# Mutating a nanobody against a Mammaliicoccus glyoxalase

The target is a glyoxalase from Mammaliicoccus: MYQLKNWDHVQLSAPKGSEDKARYFYCNQLGFKEVEKPESLRGNGGVWFNINQIDLHIGIEEEFEPLKKAHPAINVENLDDLKEHLTNEKIEFKADNRFPDANRIHLLDPFGNRLEFIEKQ

The starting nanobody, numbered sequentially along its chain, is: EVQLVESGGGLVQPGGSLRLSCAASGGFFSIPRLGWFRQAPGKEREFVAAIYINSGGTAYADSVKGRFTISADNSKNTAYLQMNSLKPEDTAVYYCAKRFLDDWTDWGQGTLVTVSS

Predicted structure:
Amino acid sequence: MYQLKNWDHVQLSAPKGSEDKARYFYCNQLGFKEVEKPESLRGNGGVWFNINQIDLHIGIEEEFEPLKKAHPAINVENLDDLKEHLTNEKIEFKADNRFPDANRIHLLDPFGNRLEFIEKQ
Amino acid sequence: EVQLVESGGGLVQPGGSLRLSCAASGGFFSIPRLGWFRQAPGKEREFVAAIYINSGGTAYADSVKGRFTISADNSKNTAYLQMNSLKPEDTAVYYCAKRFLDDWTDWGQGTLVTVSS
Repeated sequence: MYQLKNWDHVQLSAPKGSEDKARYFYCNQLGFKEVEKPESLRGNGGVWFNINQIDLHIGIEEEFEPLKKAHPAINVENLDDLKEHLTNEKIEFKADNRFPDANRIHLLDPFGNRLEFIEKQ
Repeated sequence: EVQLVESGGGLVQPGGSLRLSCAASGGFFSIPRLGWFRQAPGKEREFVAAIYINSGGTAYADSVKGRFTISADNSKNTAYLQMNSLKPEDTAVYYCAKRFLDDWTDWGQGTLVTVSS
């Protein structure tokens, strides 16, 4: 009997040559740490990140165009502090208060990938 | 808070060329996509062209395909609209805007292009 458990990682895409922009946004601005890719995958480009239980892969995609709706959502504690940090980093976001039991924001990474940060009440 | 400022408009004869510029302030990494729109007197604002700043992917309105070219210079936080083979129908105020999530936002004040004999 198989069992589905939890997400292992989420992969988003970026144009060729985007690794340093991804490092700046995800590491310097959001506080992720870069993790080493397996040797067998190093030739494919891209960069892998981790923060806490979140593993995020930025993969290189030829002729990349971001999707408009599809996105990951990350649980966050203290969303107001995240908003203040994003403002200090000059990262634009939009609040969405339509959920009665959660506060959330949406934003874009440098490649146009939509990201959501959500704090349940 | 991105501010967009258009420039390069003017009076030009039919068949002529102009290059519009859209200079952005407030950080280049915060603008994944820029677009150009135009509004002729008495008409609604219409889409002209857009570019994904990092990938270079472009889109054009059918009425300008083959005549207009959008580009970006990341080092100058500036997008350009090269307009060739201009027609009287291209007369309008041209605006730039950035794409943020589901909306075009941070509209500039516009630059007037007049194509007339």

Every structure and outcome here is a computer prediction, not a laboratory measurement.

## Phe29 to Val, Pro32 to Ala, Asp102 to Arg

Are these mutations predicted to improve on the starting design? No, they are a large setback, leaving no reliable pose. Phe29 has no steady contact to lose, but Pro32 rests on the target's Gly112 and Asp102 forms a salt bridge with its Arg114. Arginine would turn that attraction into repulsion, though any of the three could be responsible.

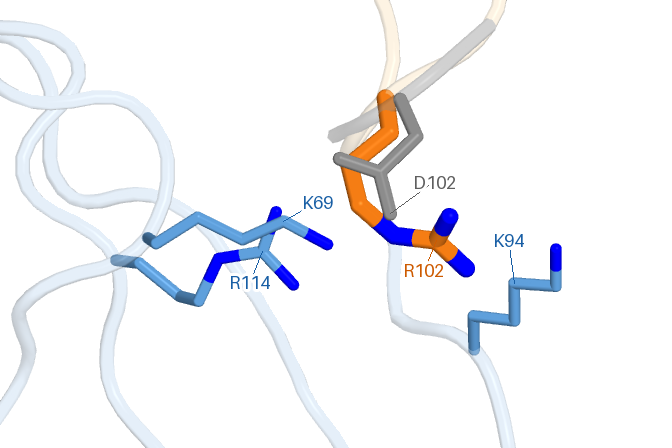
Asp102 to Arg, overlaid on the earlier pose, with the old side chain gray, the new one orange and target Lys69, Lys94 and Arg114 blue. Only one of the repeated predictions is pictured each time, with dashes for its possible hydrogen bonds; the text follows the consensus of the predictions, so the two can differ.

## Ser55 to Asp, Asp103 to Lys

Does this pair sacrifice predicted binding strength? Yes, heavily, and the pose becomes uncertain. Ser55 lies against the target's Pro15, and Asp103 pairs with its Lys94. Both mutations could bring like charges together, since the target's Glu65 is near position 55.

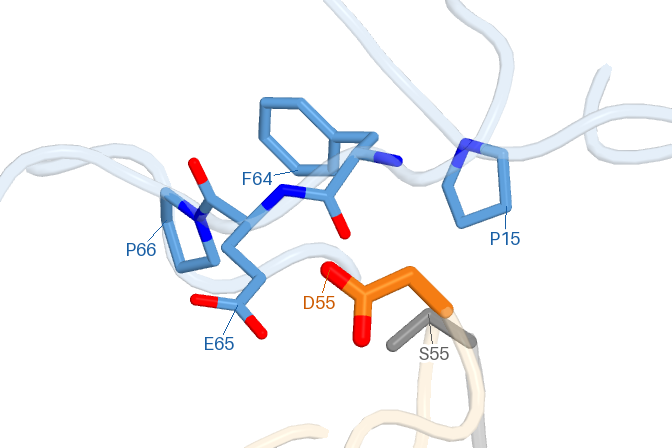
Ser55 to Asp, overlaid on the earlier pose, near target Pro15 and Glu65.

## Ser30 to Tyr

Which way does this mutation shift predicted affinity? Upward. Serine has no steady partner, whereas tyrosine packs against the target's Ile91 and hydrogen-bonds to its Gln29. The binder's Phe29 also gains contact with target Tyr24. The long aromatic side chain seems to anchor CDR1, and it enters the working design.

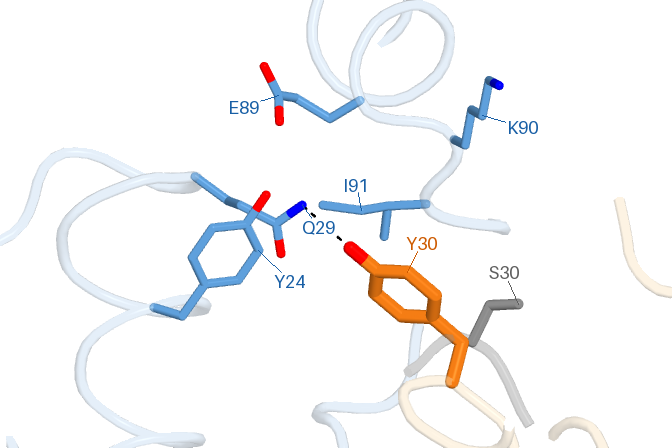
Ser30 to Tyr, beside target Gln29 and Ile91.

## Leu101 to Tyr

Is this variant predicted to beat the working design? No, it falls far behind, with no dependable placement. Leucine nestles among the target's Lys94, His106, Leu107, Leu108 and Arg114, a space that may be too tight for a rigid ring.

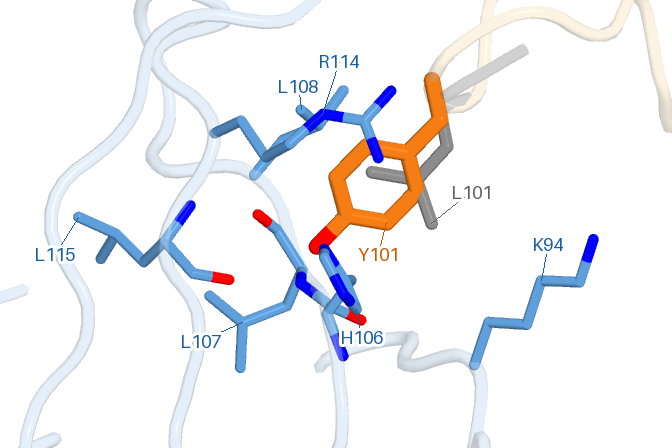
Leu101 to Tyr, overlaid on the earlier pose, among target Lys94, His106, Leu108 and Arg114.

## Phe100 to Val

Does valine here cost predicted binding strength? Yes, a great deal, and no convincing complex emerges. Phenylalanine covers the target's Glu92, Phe93 and Leu108. Valine is also hydrophobic, but is probably too short to span that surface.

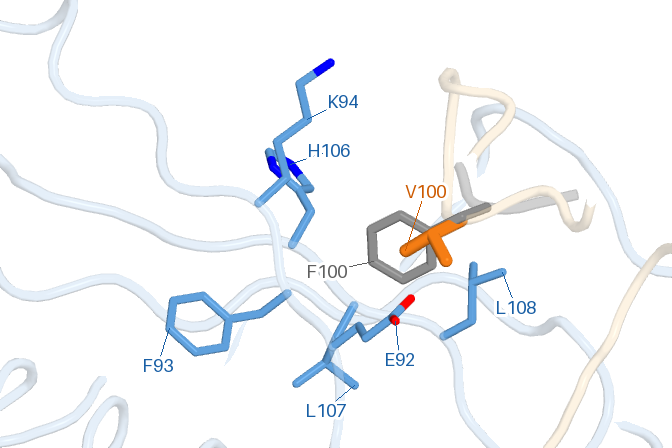
Phe100 to Val, near target Glu92, Phe93 and Leu108.

## Gly57 to Asp

In which direction does expected affinity move? Sharply downward, with the pose in doubt. Glycine just grazes the target's Glu65, so aspartate plausibly adds both crowding and charge repulsion.

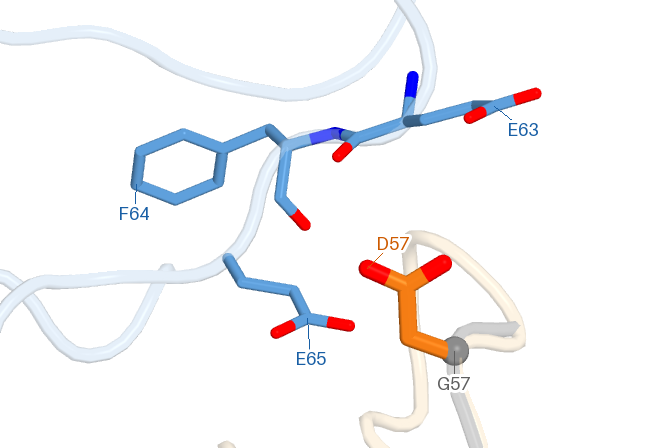
Gly57 to Asp, overlaid on the earlier pose, near target Glu63, Phe64 and Glu65.

## Asn54 to Ala

Is alanine a predicted improvement on the working design? Yes, and it is kept. Asparagine packs on the target's Pro15 and hydrogen-bonds to its Lys21 and Pro110 backbone, while alanine only brushes Pro15, Pro110 and Phe111.

The gain appears elsewhere: binder Phe28 meets target Lys90 and Glu92, and binder Phe29 forms a backbone hydrogen bond with Lys90. A smaller residue in CDR2 may let CDR1 settle more closely.

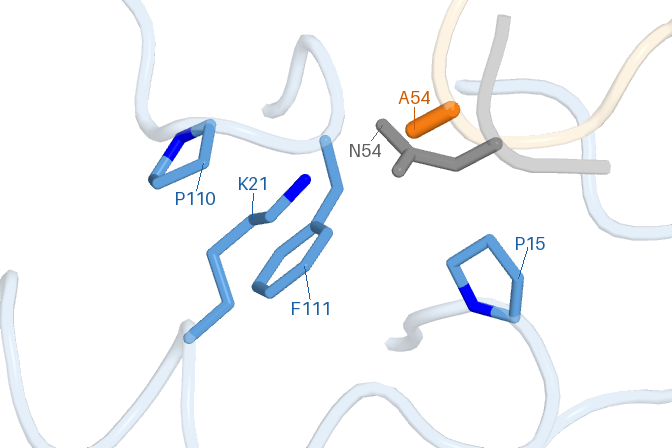
Asn54 to Ala, near target Pro15, Lys21, Pro110 and Phe111.

## Tyr30 to Met, Tyr52 to Ser

Do these mutations give up modelled binding strength? Yes, by a wide margin. The pose shifts, and position 30 leaves the target's Phe25, Gln29 and Ile91 for its Pro66 and Phe111. Ser52 loses tyrosine's packing on target Glu65 and Pro66. New contacts between CDR1 and target Lys21 apparently cannot make up for the two lost rings.

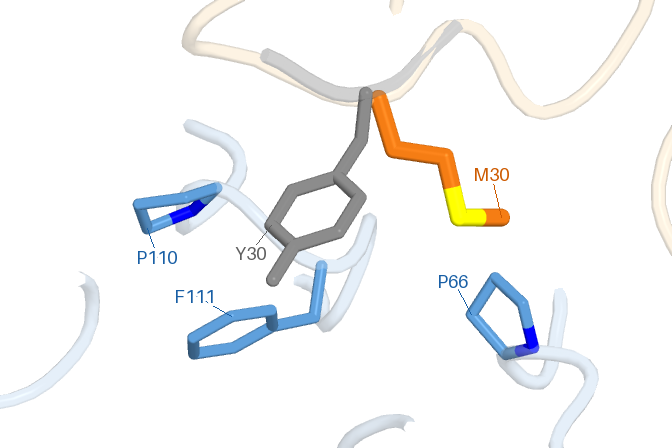
Tyr30 to Met, with the old binder overlaid on the new pose, near target Pro66, Pro110 and Phe111.

## Phe29 to Met, Phe100 to Arg

Where does this pair send predicted affinity? Far down, with no trustworthy pose. Phe29 now packs on the target's Tyr24 and Lys90, and Phe100 on its Glu92, Phe93, Leu107 and Leu108. Arginine probably suits that largely hydrophobic surface poorly, though its effect cannot be separated from methionine's.

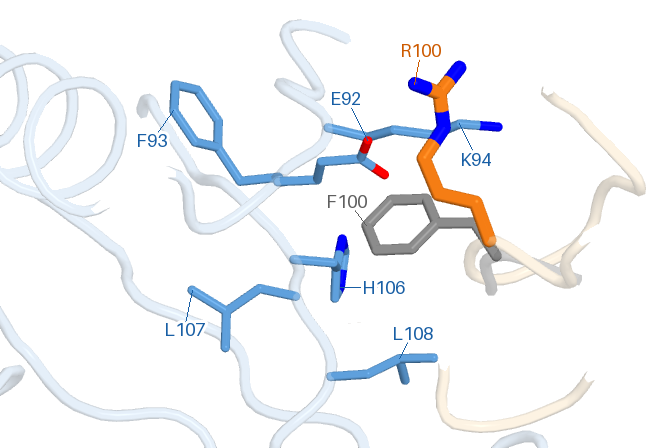
Phe100 to Arg, near target Glu92, Phe93, Leu107 and Leu108.

## Phe29 to Trp, Tyr30 to Arg, Asp103 to Ser

Is this combination expected to surpass the working design? No, it does much worse. Trp29 merely skims the target's Tyr24, Arg30 trades tyrosine's packing for glancing contact with target Glu89 and Lys90, and Ser103 loses the salt bridge to target Lys94. Binder Phe28 also loses its packing, suggesting that CDR1 loosens as a whole.

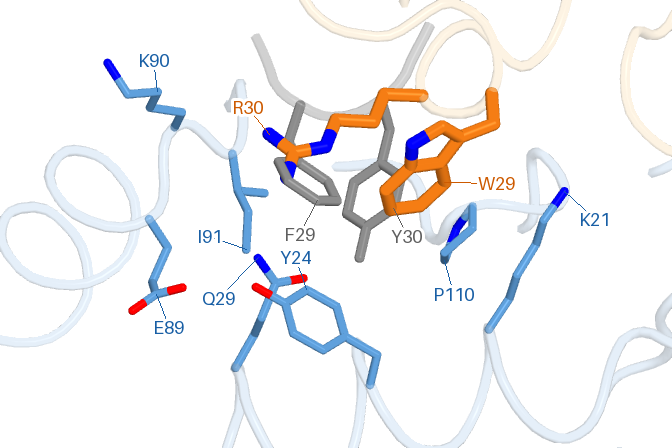
Tyr30 to Arg and Phe29 to Trp, near target Tyr24, Glu89 and Lys90.

## Tyr30 to Trp, Ser55 to Asn, Phe100 to Glu

Is predicted binding strength sacrificed here? Yes, severely, and the binder has no clear placement. Tyr30's packing and Ser55's hydrogen bond to the target's Phe64 backbone are both at stake. Glu100 is a likely culprit, since it puts a negative charge on hydrophobic surface beside target Glu92, but this step does not isolate it.

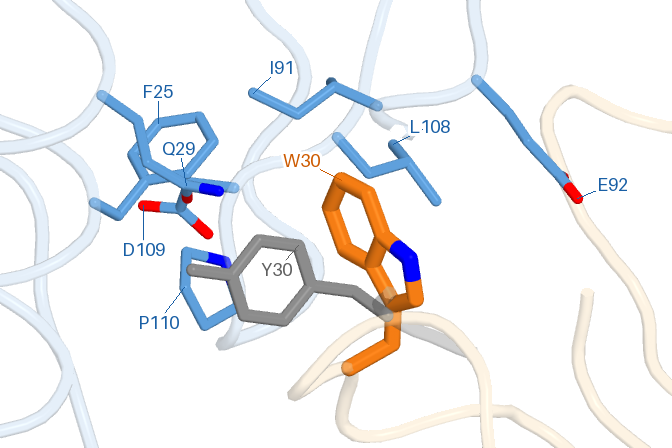
Tyr30 to Trp, near target Phe25, Gln29, Ile91 and Pro110.

## Arg99 to Glu, Asp102 to Glu

Which way do these glutamates move computed affinity? Upward, and both are carried forward. Arg99 hardly touches the target's Leu108, whereas Glu99 forms a salt bridge with its Lys68. The longer Glu102 keeps the bridge to target Arg114 and adds one to Lys69. Together they appear to complement this positive patch, even though binder Arg33 now sits near the like-charged Lys68.

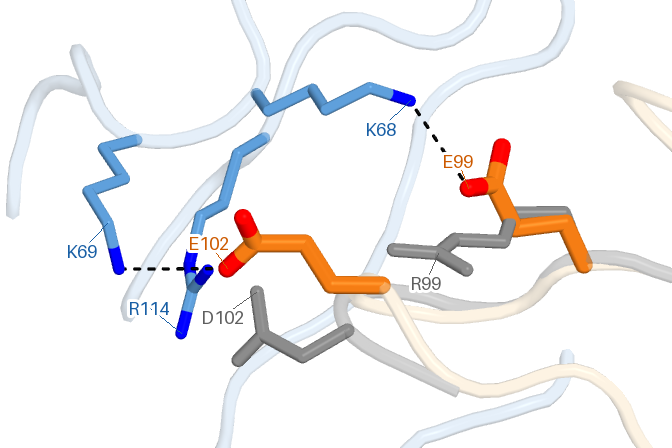
Asp102 to Glu and Arg99 to Glu, with target Lys68, Lys69 and Arg114.

## Tyr30 to Ile, Tyr52 to Gln, Ser55 to Trp

Does the prediction favor this variant over the working design? No, it is far weaker. Tyr30 now packs on the target's Phe25, Ile91, Leu108, Asp109 and Pro110, of which isoleucine retains only Pro110. Gln52 mostly loses hold of target Pro66. Trp55 spreads over target Pro15 and Phe64 through Pro66, but the extra coverage does not rescue the combination.

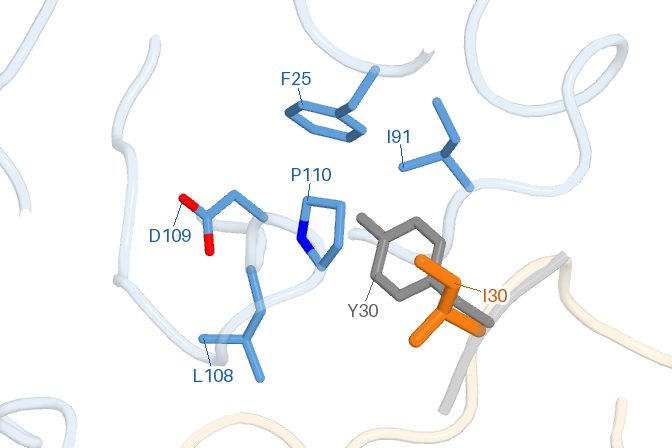
Tyr30 to Ile, near target Phe25, Ile91 and Pro110.

## Gly27 to Ser

Does serine here reduce expected binding strength? Yes, it does. Glycine lightly touches the target's Lys90, and serine has no steady partner. Binder Phe29 gains packing on target Lys21 and Pro110 but loses its backbone bond to Lys90, while binder Phe28 and Tyr30 also lose some packing. The loop may depend on glycine's flexibility.

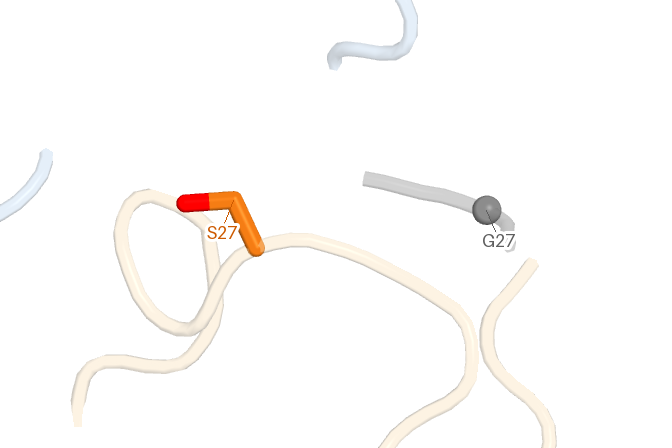
Gly27 to Ser, with the old binder overlaid on the new pose and no target residue close enough to draw.

## Tyr30 to Ser, Ala54 to Asn, Glu102 to Asp

How does predicted affinity respond to restoring these starting residues? It drops steeply. Asn54 regains its hydrogen bonds to the target's Lys21 and Pro110, but Ser30 only grazes Pro110, and Asp102 bridges to target Arg114 without reaching Lys69. The restored hydrogen bonds seem a poor exchange.

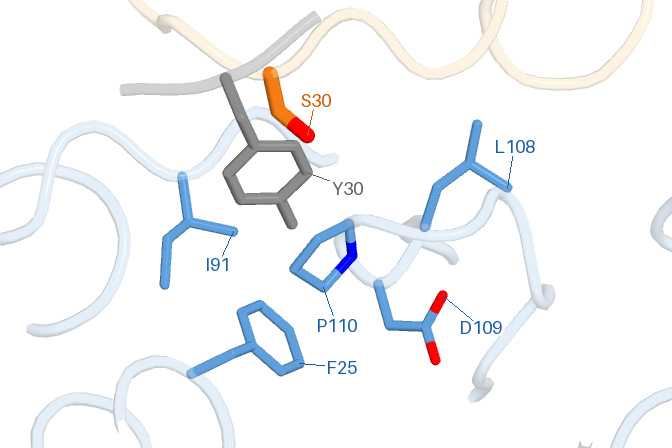
Tyr30 to Ser, near target Phe25, Ile91 and Pro110.

## Ile53 to Val, Ser55 to Gly, Thr58 to Pro

Are these mutations a predicted advance on the working design? Yes, and all three are kept. Position 53 has no steady contact before or after, and Pro58 drops threonine's faint touch on the target's Glu65. Gly55 loses serine's hydrogen bond to the target's Phe64 backbone, but binder Gly57 now bonds there instead. CDR2 may adopt a better shape, although the contacts explain little and no single mutation can be credited.

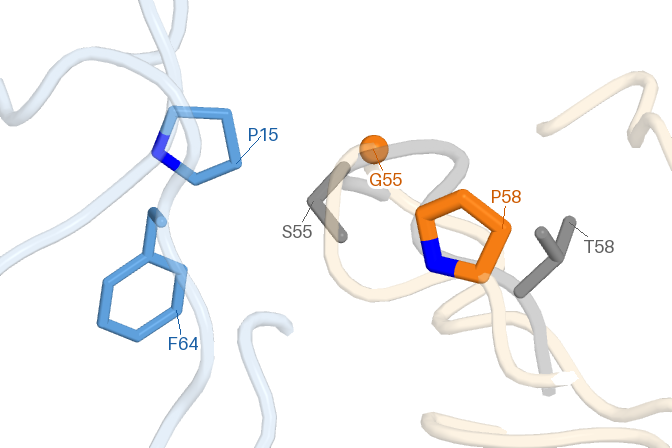
Ser55 to Gly and Thr58 to Pro, near target Pro15 and Phe64.

## Tyr30 to Ser

Does this mutation alone forfeit predicted binding strength? Yes, a large amount. Serine hydrogen-bonds to the target's Pro110 backbone, but tyrosine's packing and its bond to the target's Leu108 backbone disappear. Binder Phe29 also lets go of target Lys90, which suggests that the ring holds its neighbors in place.

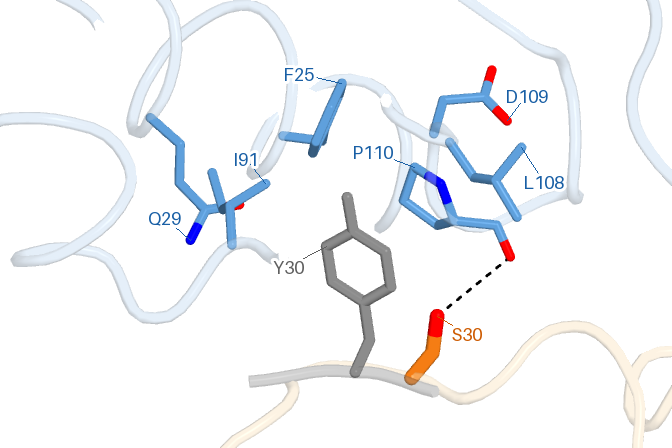
Tyr30 to Ser, near target Ile91, Leu108 and Pro110.

## Tyr30 to Leu, Glu99 to Trp

In which direction does this pair push modelled affinity? Strongly downward. Leucine keeps only the target's Pro110 among tyrosine's partners. Trp99 lies against target Lys68 but cannot form glutamate's salt bridge. Both losses probably contribute.

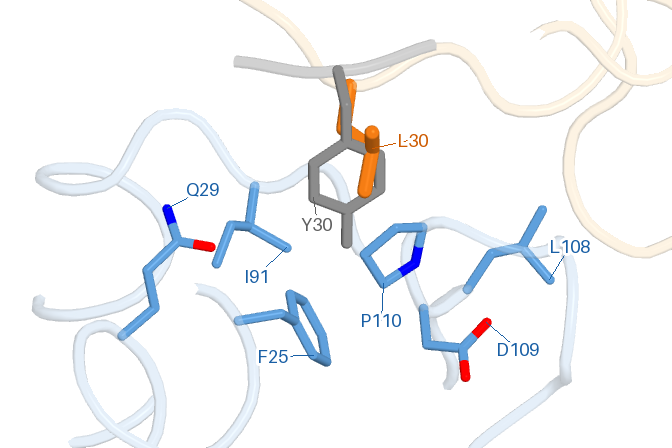
Tyr30 to Leu, near target Phe25, Ile91 and Pro110.

## Tyr30 to Trp

Is tryptophan alone predicted to improve on the working design? No, the two are roughly equal, and tyrosine stays. Tryptophan keeps the packing on the target's Phe25 and Pro110, and swaps tyrosine's other contacts for packing on Lys21 and a hydrogen bond to Gln29. Either large polar aromatic seems to fit, hinting that Trp30 was not the main problem when combined with Asn55 and Glu100.

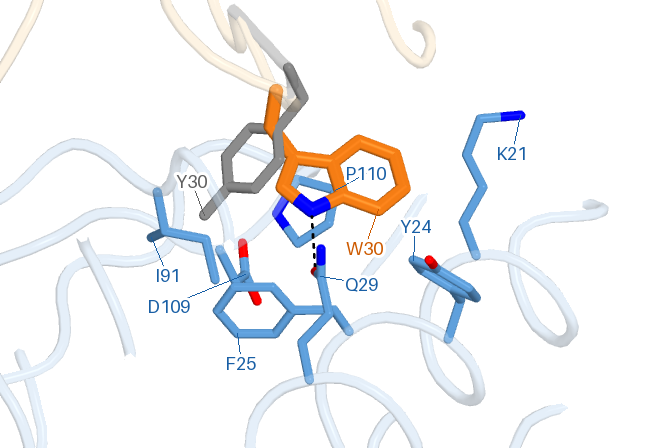
Tyr30 to Trp, near target Lys21, Phe25, Gln29 and Pro110.

## What this target wants from a binder

The best design carries Tyr30, Val53, Ala54, Gly55, Pro58, Glu99 and Glu102. It is predicted to be far better than the start, with a confidently modelled interface.

Its sequence is: EVQLVESGGGLVQPGGSLRLSCAASGGFFYIPRLGWFRQAPGKEREFVAAIYVAGGGPAYADSVKGRFTISADNSKNTAYLQMNSLKPEDTAVYYCAKEFLEDWTDWGQGTLVTVSS

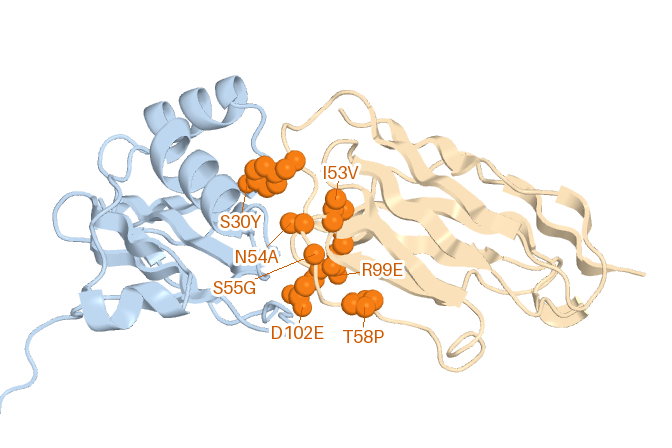
The final complex, with the target pale blue, the binder pale orange and side chains that differ from the start as orange spheres.

In CDR1, the predictions favor tyrosine or tryptophan at position 30, against the target's Phe25 and Pro110. Beside it, binder Phe28 and Phe29 pack around target Lys90, and position 27 does better as glycine than as serine.

In CDR3, they favor Phe100 and Leu101 on the surface around the target's Leu108. Charges complete the fit: binder Lys98 pairs with target Glu92, while glutamates at 99 and 102 meet target Lys68, Lys69 and Arg114.

In CDR2, they favor small residues at 54, 55 and 57, with Tyr52 resting on the target's Pro66.

The predictions argue against serine at binder position 30, shrinking Phe100, enlarging Leu101 and placing an acid at 57. Less certainly, since these appear only in combinations, they disfavor non-aromatic replacements at 29, 30 and 52, charged residues at 100 and positive charges at 102 or 103.